# Antibody substitutions against a Dyella DNA primase

The binder, an antibody Fv, covered a patch of DNA primase from an unclassified Dyella made up of a short helical stretch, strand residues and adjoining loops. This surface mixed nonpolar side chains with arginines. All structures and outcomes here were computed rather than measured, and real binding may differ.

Target sequence: MTFRTINESTLPRNWRKRLPRPMDYYPSELRALRRTYPGGIEGHCPFCGDRHRALKVDLRGAERHWRCFACDQQGDIVDFHHRKAGLSFESAVLSLMEMR

Starting design: VH: DVQLQESGPSLVKPSQTLSLTCSVTGDSITRSDWSWIRKFPGNRLEYMGYVHSSGSTDYNPSLKSRISITRDTSKNQYYLDLNSVTTEDTATYYCANIPLEYWGQGTLVTVSA VL: DIVLTQSPATLSVTPGNSVSLSCRASQSVFIFLHWYQQKSHESPRLLIKADGSRASGIPSRFSGSGSGTDFTLSINSVETEDFGMYFCQQDLDDSWTFGGGTKLEIK

Predicted starting complex, target first:
């Protein structure tokens, strides 16, 4: 959480506008992927032992938000990538910008 | 056991509103999501929009300025209104559930002066 | 809009032979592609769901493969009842585009 403040000075300006859309990122990161309506997907949470597609994403959401309803973890696309890839916040942002 | 049936006019004049009804039997419309799809001459299919089980709607961006999908849960029916039609709106109109597993038989609507 | 390009537009086949129908997306749709059949004077029928599985009641001679941008519908040993139009459809974004269709006809 607080490391993001320390490292933001090294990121390009407007980096938040240079991140991929949820629909271009989340589907490749989830196992047991399934479409939900009106504009979402679900899958197994990569951060807990969930086998019930408890991780939910609204692909149309401007905040790029996700939440697991089994372990109650949630965040935006950077939080997801940072945690799943084991990267620092800054490295996760740079990595996501390359996926654009 | 789920059945859908389109009904409405077969001829509509340009600039008018095209209004269609889908009658659903075998399930309550509050338990599923329900859509409209159309097929143009030349076999091109276009998704138009749907009404969610909660009553909220989602529309194809290409139609968002002219389309309205509503429902009447007491009649187990849902409706399509397409405003300001032109001859380019001539098509066979289908109602279908989401995920497009059950379809009505389709109704041809011609837009002509 | 995500454009789906189906090829060939028409495919002539002798019953008993096998065929493959192509659908290519203008950008990745991941697994979110469906296949439909429409015979003359009938409504579309769902064949292949996004997870690659057949819809209820669909014969095992139909199979779907692919992900991302390139998808294939395969029909093993085509039967006379299989002739008609075939459409792919994506539901990743709000446009839910259909392909232009492939007509499967008797050779």
């Amino acid at each position: 959480m607080t490391f993001r403040t320390i490292n933001e000075s090294t990121l390009p300006r407007n980096w938040r506008k240079r991140l991929p859309r949820p629909m271009d990122y989340y589907p490749s990161e989830l196992r047991a992927l399934r479409r939900t309506y009106p504009g979402g997907i679900e899958g197994h949470c990569p951060f807990c032992g969930d086998r019930h597609r408890a991780l939910k994403v609204d692909l149309r959401g401007a905040e790029r938000h996700w939440r697991c309803f089994a372990c109650d973890q949630q965040g935006d696309i950077v939080d997801f990538h940072h945690r799943k890839a084991g990267l620092s916040f800054e490295s996760a942002v740079l990595s996501l910008m390359e996926m654009r | 056991d789920v059945q859908l049936q389109e009904s409405g006019p077969s001829l509509v004049k340009p600039s008018q509103t095209l209004s269609l009804t889908c009658s659903v039997t075998g399930d309550s419309i509050t338990r599923s999501d329900w859509s409209w799809i159309r097929k143009f001459p030349g076999n091109r299919l276009e998704y138009m929009g749907y009404v969610h089980s909660s009553g909220s709607t989602d529309y194809n961006p290409s139609l968002k300025s002219r389309i309205s999908i509503t429902r009447d849960t007491s009649k187990n029916q849902y409706y399509l209104d397409l405003n300001s039609v032109t001859t380019e709106d001539t098509a066979t109109y289908y109602c279908a559930n989401i995920p497009l597993e059950y379809w009505g038989q389709g109704t041809l609507v011609t837009v002509s002066a | 809009d995500i454009v789906l390009t189906q090829s060939p537009a028409t495919l002539s086949v002798t019953p008993g032979n096998s065929v493959s129908l192509s659908c290519r997306a203008s950008q990745s749709v991941f697994i979110f592609l469906h296949w439909y059949q429409q015979k003359s004077h009938e409504s579309p029928r769902l064949l292949i769901k996004a997870d690659g599985s057949r819809a209820s009641g669909i014969p095992s001679r139909f199979s779907g493969s692919g992900s991302g941008t390139d998808f294939t519908l395969s029909i093993n040993s085509v039967e006379t009842e299989d002739f008609g139009m075939y459409f792919c459809q994506q539901d990743l974004d709000d446009s839910w585009t259909f392909g232009g269709g492939t007509k499967l006809e008797i050779k």

Numbering runs sequentially along each chain, not by an antibody scheme. Binder residues are labelled heavy-chain or light-chain, and all others belong to the target. Each trial was compared with the template, the best design up to that point.

1. Glutamate in place of heavy-chain Asp58 came with threonine in place of light-chain Asp93. The former aspartate had formed a salt bridge with target Arg60, and the latter had rested on Met23. Predicted to bind better, the pair became the template. Heavy-chain Glu58 kept the bridge and also reached Pro38, while the threonine only grazed Met23 and Arg35, and light-chain Asp91 lost its bridge to Arg35. Longer reach or less charge beside methionine may have helped, but neither substitution was tested alone.

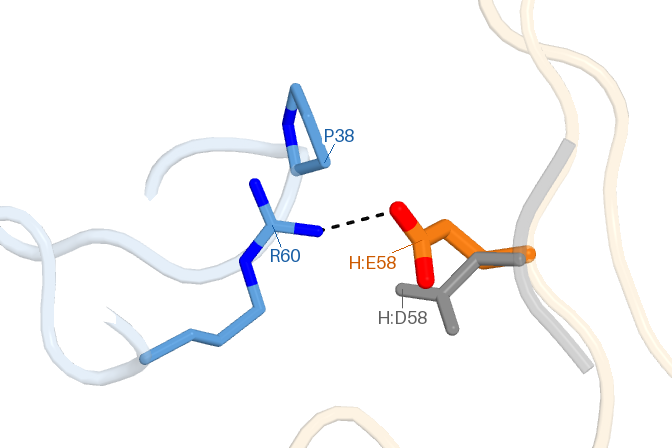
Glutamate in place of heavy-chain Asp58 near Pro38 and Arg60, with the old side chain gray, the new one orange and target residues blue. These views use one predicted model apiece and draw its polar contacts as dashes; the text follows the consensus of the predictions, so the two can differ.

2. Aspartate went in place of light-chain Leu92, in CDR-L3, which lay against target Met23 and made a backbone hydrogen bond to Arg35. Predicted binding was far worse, and the antibody could not be placed reliably. A carboxylate was probably a poor partner for the nonpolar methionine.

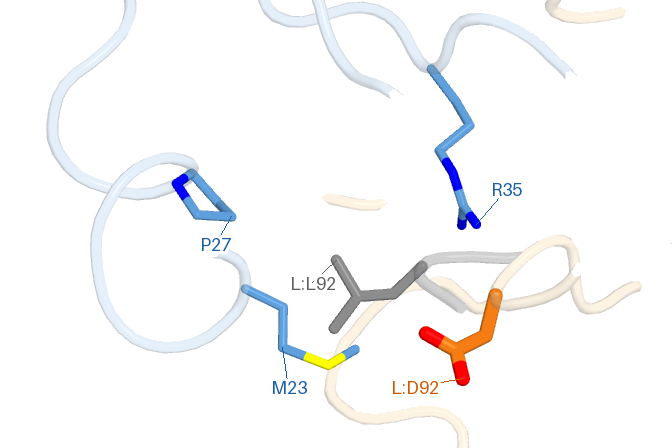
Aspartate in place of light-chain Leu92, with target Met23, Pro27 and Arg35.

3. This trial put leucine in place of light-chain Phe30, a CDR-L1 residue touching Pro27 and Ser28 in the target's helix. The variant was predicted to bind worse. Leucine kept only Pro27, and light-chain Asp94 lost a hydrogen bond to the Gly39 backbone. The broad ring seemed to cover the helix more fully.

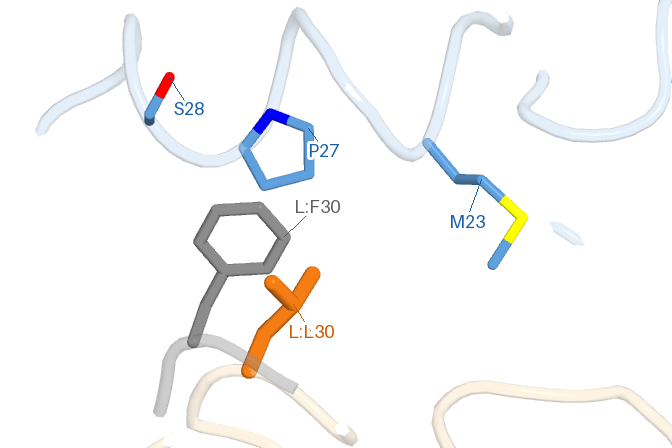
Leucine in place of light-chain Phe30, with target Met23, Pro27 and Ser28.

4. Valine was tried in place of light-chain Leu92, the partner of target Met23 and Arg35. It was predicted to bind far worse, with no dependable binding arrangement. Nonpolar character alone was apparently insufficient, and the shorter side chain may have fallen short of Met23.

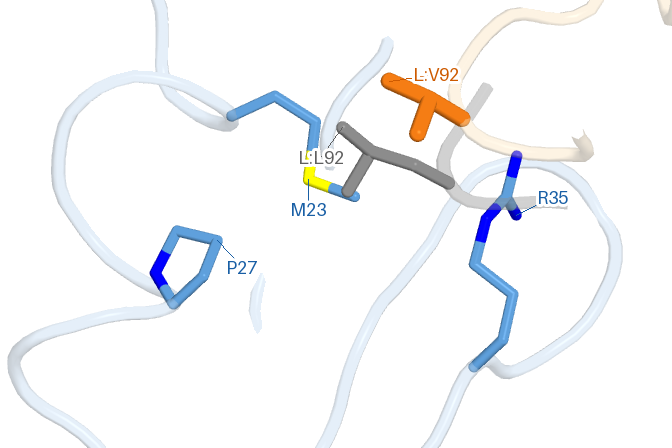
Valine in place of light-chain Leu92, with target Met23, Pro27 and Arg35.

5. Valine in place of heavy-chain Tyr50 was combined with leucine in place of heavy-chain Glu58, both in CDR-H2. The tyrosine had leaned on target Tyr37 and Pro38, and the glutamate had touched Pro38 and paired with Arg60. Binding was predicted to be far worse, and the complex was uncertain. Losing the ring, the charge or both could have been responsible.

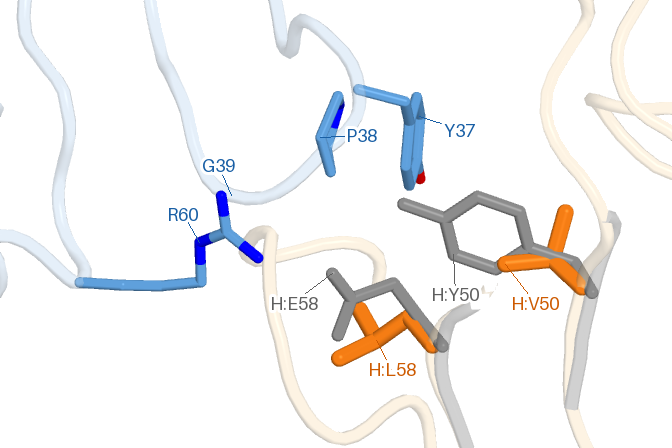
Valine in place of heavy-chain Tyr50 and leucine in place of heavy-chain Glu58, overlaid on the template's pose with target Tyr37, Pro38, Gly39 and Arg60.

6. Asparagine went in place of light-chain Ser95, which had no consistent contact with the target. This design was predicted to bind better and was carried forward. Asparagine made no lasting contact either, but neighbouring light-chain Asp94 now met Pro38 and formed a salt bridge with Arg60. The effect was presumably indirect, through the shape of CDR-L3.

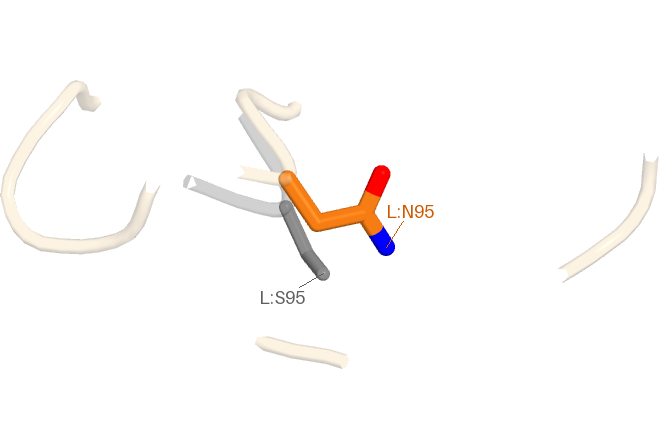
Asparagine in place of light-chain Ser95, with no target residue near enough to draw.

7. Glycine was introduced in place of both heavy-chain Asp33, which skimmed target Tyr37, and light-chain Phe32, which lay across Leu33, Arg34, Arg35 and Ile41. The prediction was for far worse binding, without a trustworthy pose. Removing the ring from the strand surface was the likelier cause, although either glycine could have loosened its loop.

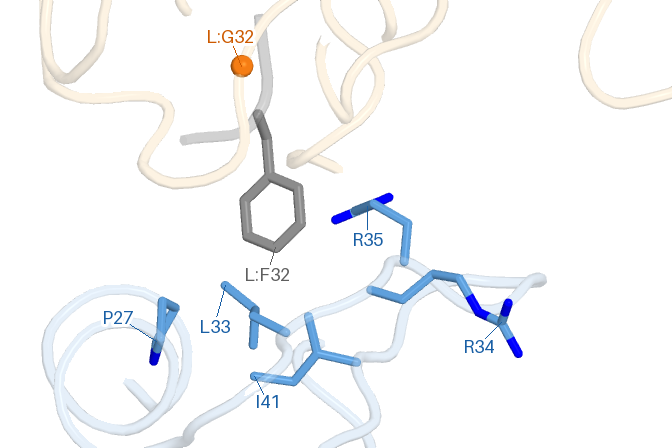
Glycine in place of light-chain Phe32, with target Pro27, Leu33, Arg34, Arg35 and Ile41.

8. Leucine in place of light-chain Phe30 was tried on the newer template, where the ring touched target Asp24 and Pro27. Here it was predicted to bind far worse. Leucine again held only Pro27. Light-chain Asp91 gained contact with Tyr37, but light-chain Trp96 lost its hydrogen bond to that residue. Reduced coverage of the helix fitted both leucine trials.

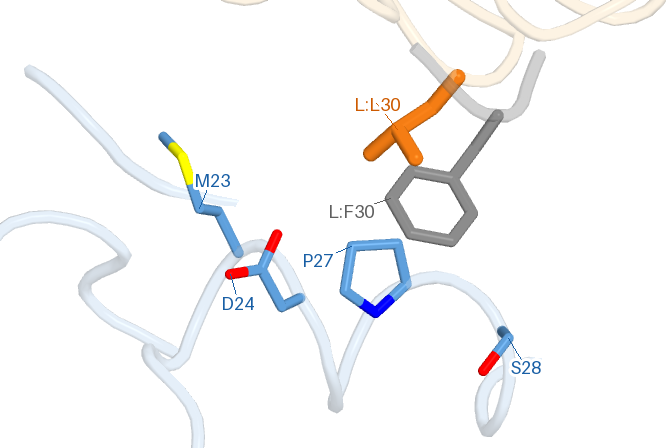
Leucine in place of light-chain Phe30, with target Met23, Asp24, Pro27 and Ser28.

9. Valine went in place of heavy-chain Ile98, the CDR-H3 residue against target Tyr37. Predicted binding worsened. Valine still touched the tyrosine, but the hydrogen bond from light-chain Trp96 to it disappeared. With these neighbours, a smaller side chain may have supported Tyr37 less well.

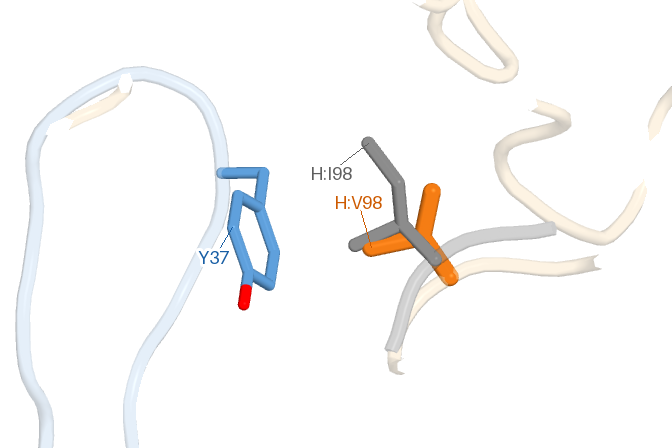
Valine in place of heavy-chain Ile98, beside target Tyr37.

10. The substitution was tyrosine in place of light-chain Leu92, which contacted target Met23 and Arg35. The design was predicted to bind far worse. Tyrosine still met Met23, but the backbone bond to Arg35 vanished. Light-chain Asp94 let go of Pro38 and Gly39, and heavy-chain Glu58 left Pro38. The bulky ring probably displaced CDR-L3.

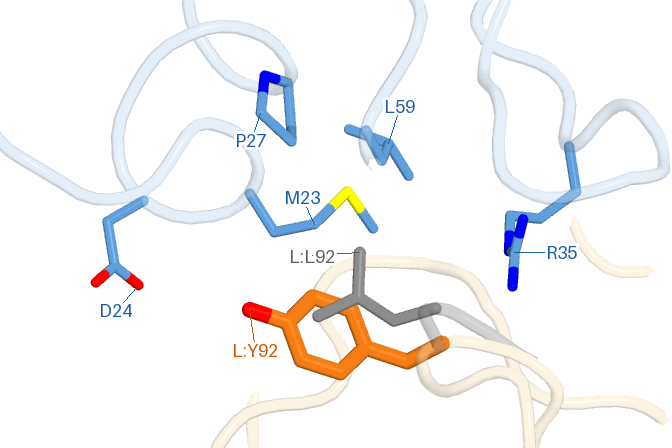
Tyrosine in place of light-chain Leu92, with target Met23, Asp24, Pro27, Arg35 and Leu59.

11. Valine was put in place of heavy-chain His52, which touched target Tyr37 and Pro38 and hydrogen-bonded to the Tyr37 backbone. It was predicted to bind better and became the template. Valine kept both packing contacts without the hydrogen bond, while light-chain Asp94 lost Pro38 and light-chain Trp96 lost its bond to Tyr37. The contacts did not explain the gain, though a compact nonpolar group may suit the proline.

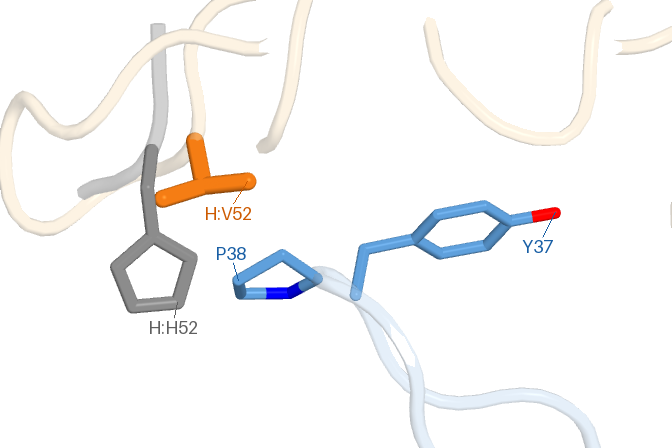
Valine in place of heavy-chain His52, with target Tyr37 and Pro38.

12. Glutamate went in place of both heavy-chain Val52, against target Tyr37 and Pro38, and light-chain Asp94, which bridged Arg35 and Arg60 and bonded to the Gly39 backbone. Far worse binding was predicted, and no convincing complex emerged. Charge beside the proline or an overlong acid between the arginines could each have contributed.

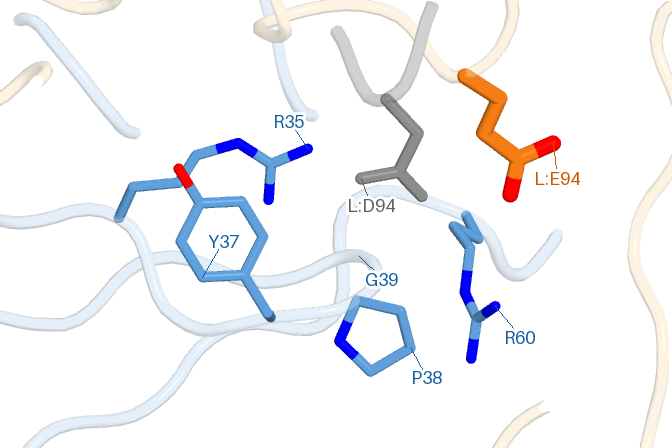
Glutamate in place of light-chain Asp94, with target Arg35, Tyr37, Pro38, Gly39 and Arg60.

13. Methionine in place of light-chain Phe32 accompanied valine in place of light-chain Leu92. The ring had covered target Leu33, Arg34, Arg35 and Ile41, and the leucine had engaged Met23 and Arg35. Together they were predicted to bind worse. Methionine kept just Leu33 and Arg35, and valine brushed Arg35 and Leu59, leaving Met23. Light-chain Thr93 took up a backbone bond to Arg35, perhaps partly offsetting the thinner packing.

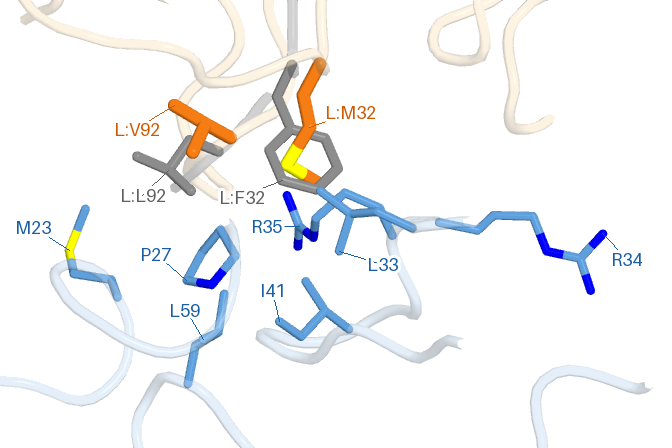
Methionine in place of light-chain Phe32 and valine in place of light-chain Leu92, with target residues including Met23, Leu33, Arg35, Ile41 and Leu59.

14. Histidine in place of heavy-chain Asp33, which only grazed target Tyr37, was paired with valine in place of heavy-chain Ile98, which packed against it. The combination was predicted to bind better, and both were kept. Both new residues contacted Tyr37, as did light-chain Asp91, which also regained its bridge to Arg35. Light-chain Asp94 returned to Pro38, while heavy-chain Val52 left Tyr37. Since valine alone had fared worse on an earlier template, the histidine ring may have supplied the benefit, but it was never isolated.

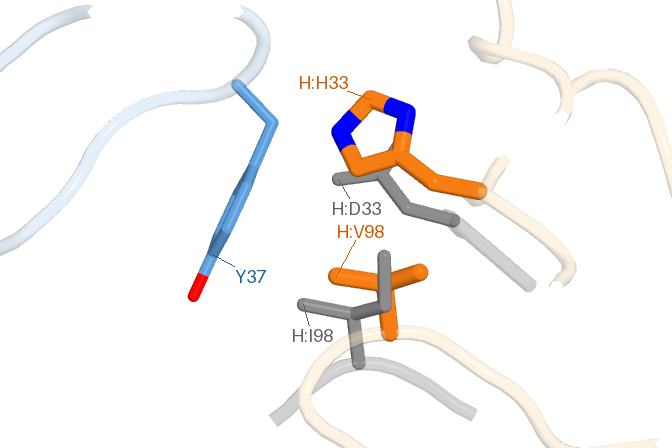
Valine in place of heavy-chain Ile98 and histidine in place of heavy-chain Asp33, with target Tyr37.

15. Tyrosine went in place of light-chain Phe32, the ring over target Leu33, Arg34, Arg35 and Ile41. This variant was predicted to bind far worse. Tyrosine retained only Arg35, and light-chain Ile31 lost Leu33. The added hydroxyl probably fitted badly against the leucine and isoleucine.

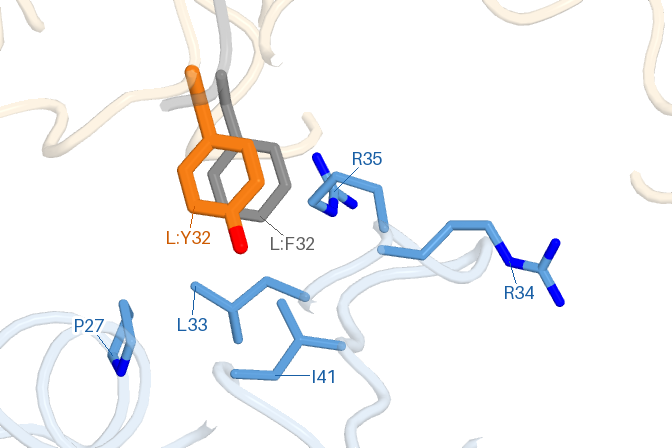
Tyrosine in place of light-chain Phe32, with target Pro27, Leu33, Arg34, Arg35 and Ile41.

16. Threonine was tried in place of light-chain Asp94, which paired with target Arg35 and Arg60, touched Pro38 and bonded to Gly39. Binding was predicted to be worse. Threonine merely rested on Arg60, and light-chain Asp91 also lost its Arg35 bridge. A new bond from heavy-chain Tyr50 to the Pro38 backbone apparently could not make up for the missing charge.

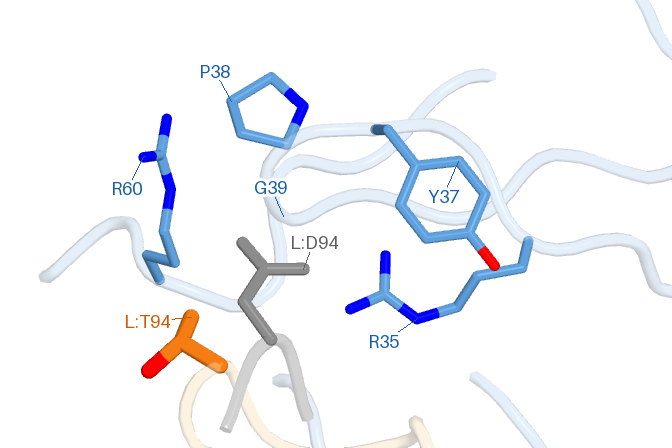
Threonine in place of light-chain Asp94, with target Arg35, Tyr37, Pro38, Gly39 and Arg60.

17. Methionine went in place of heavy-chain Val52, which sat against target Pro38. The result was far worse predicted binding. Methionine kept that contact, but light-chain Asp91 and Asp94 both lost their bridges to Arg35, and the latter also left Pro38. The longer side chain may have nudged the target away from CDR-L3.

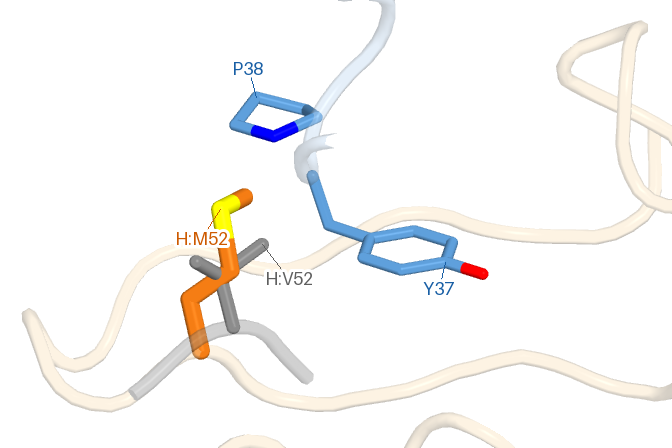
Methionine in place of heavy-chain Val52, with target Tyr37 and Pro38.

The best design came from trial 14 and was predicted to bind far better than the start, with a confidently modelled interface. It carried heavy-chain His33, Val52, Glu58 and Val98, and light-chain Thr93 and Asn95.

Final design: VH: DVQLQESGPSLVKPSQTLSLTCSVTGDSITRSHWSWIRKFPGNRLEYMGYVVSSGSTEYNPSLKSRISITRDTSKNQYYLDLNSVTTEDTATYYCANVPLEYWGQGTLVTVSA VL: DIVLTQSPATLSVTPGNSVSLSCRASQSVFIFLHWYQQKSHESPRLLIKADGSRASGIPSRFSGSGSGTDFTLSINSVETEDFGMYFCQQDLTDNWTFGGGTKLEIK

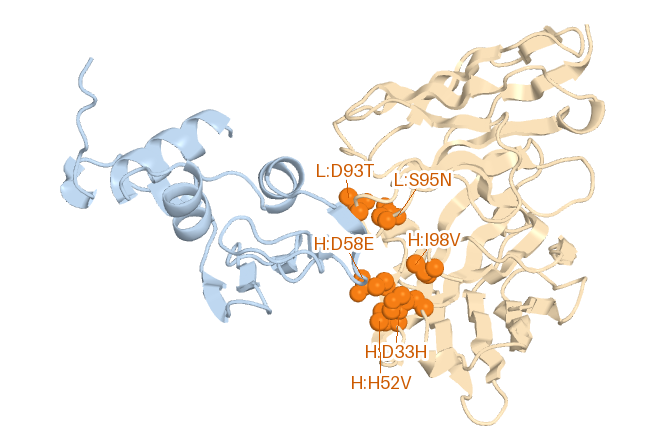
The final complex, with the target pale blue, the binder pale orange and side chains that differ from the start as orange spheres.

On the target's helix and strands, the predictions favored closely fitted nonpolar side chains: light-chain Phe30 over Asp24 and Pro27, light-chain Phe32 over Leu33 and Ile41, and light-chain Leu92 against Met23. Around Tyr37 they favored the rings of heavy-chain His33 and Tyr50 and light-chain Trp96, together with heavy-chain Val98, while Pro38 suited compact heavy-chain Val52. The arginines called for acids, with light-chain Asp91 and Asp94 at Arg35, and light-chain Asp94 and heavy-chain Glu58 at Arg60. Light-chain Asn95 appeared to help from outside the interface.

The predictions argued against shrinking either CDR-L1 phenylalanine, adding a hydroxyl to light-chain Phe32, making light-chain Leu92 shorter, bulkier or acidic, lengthening heavy-chain Val52, or removing the charge of light-chain Asp94.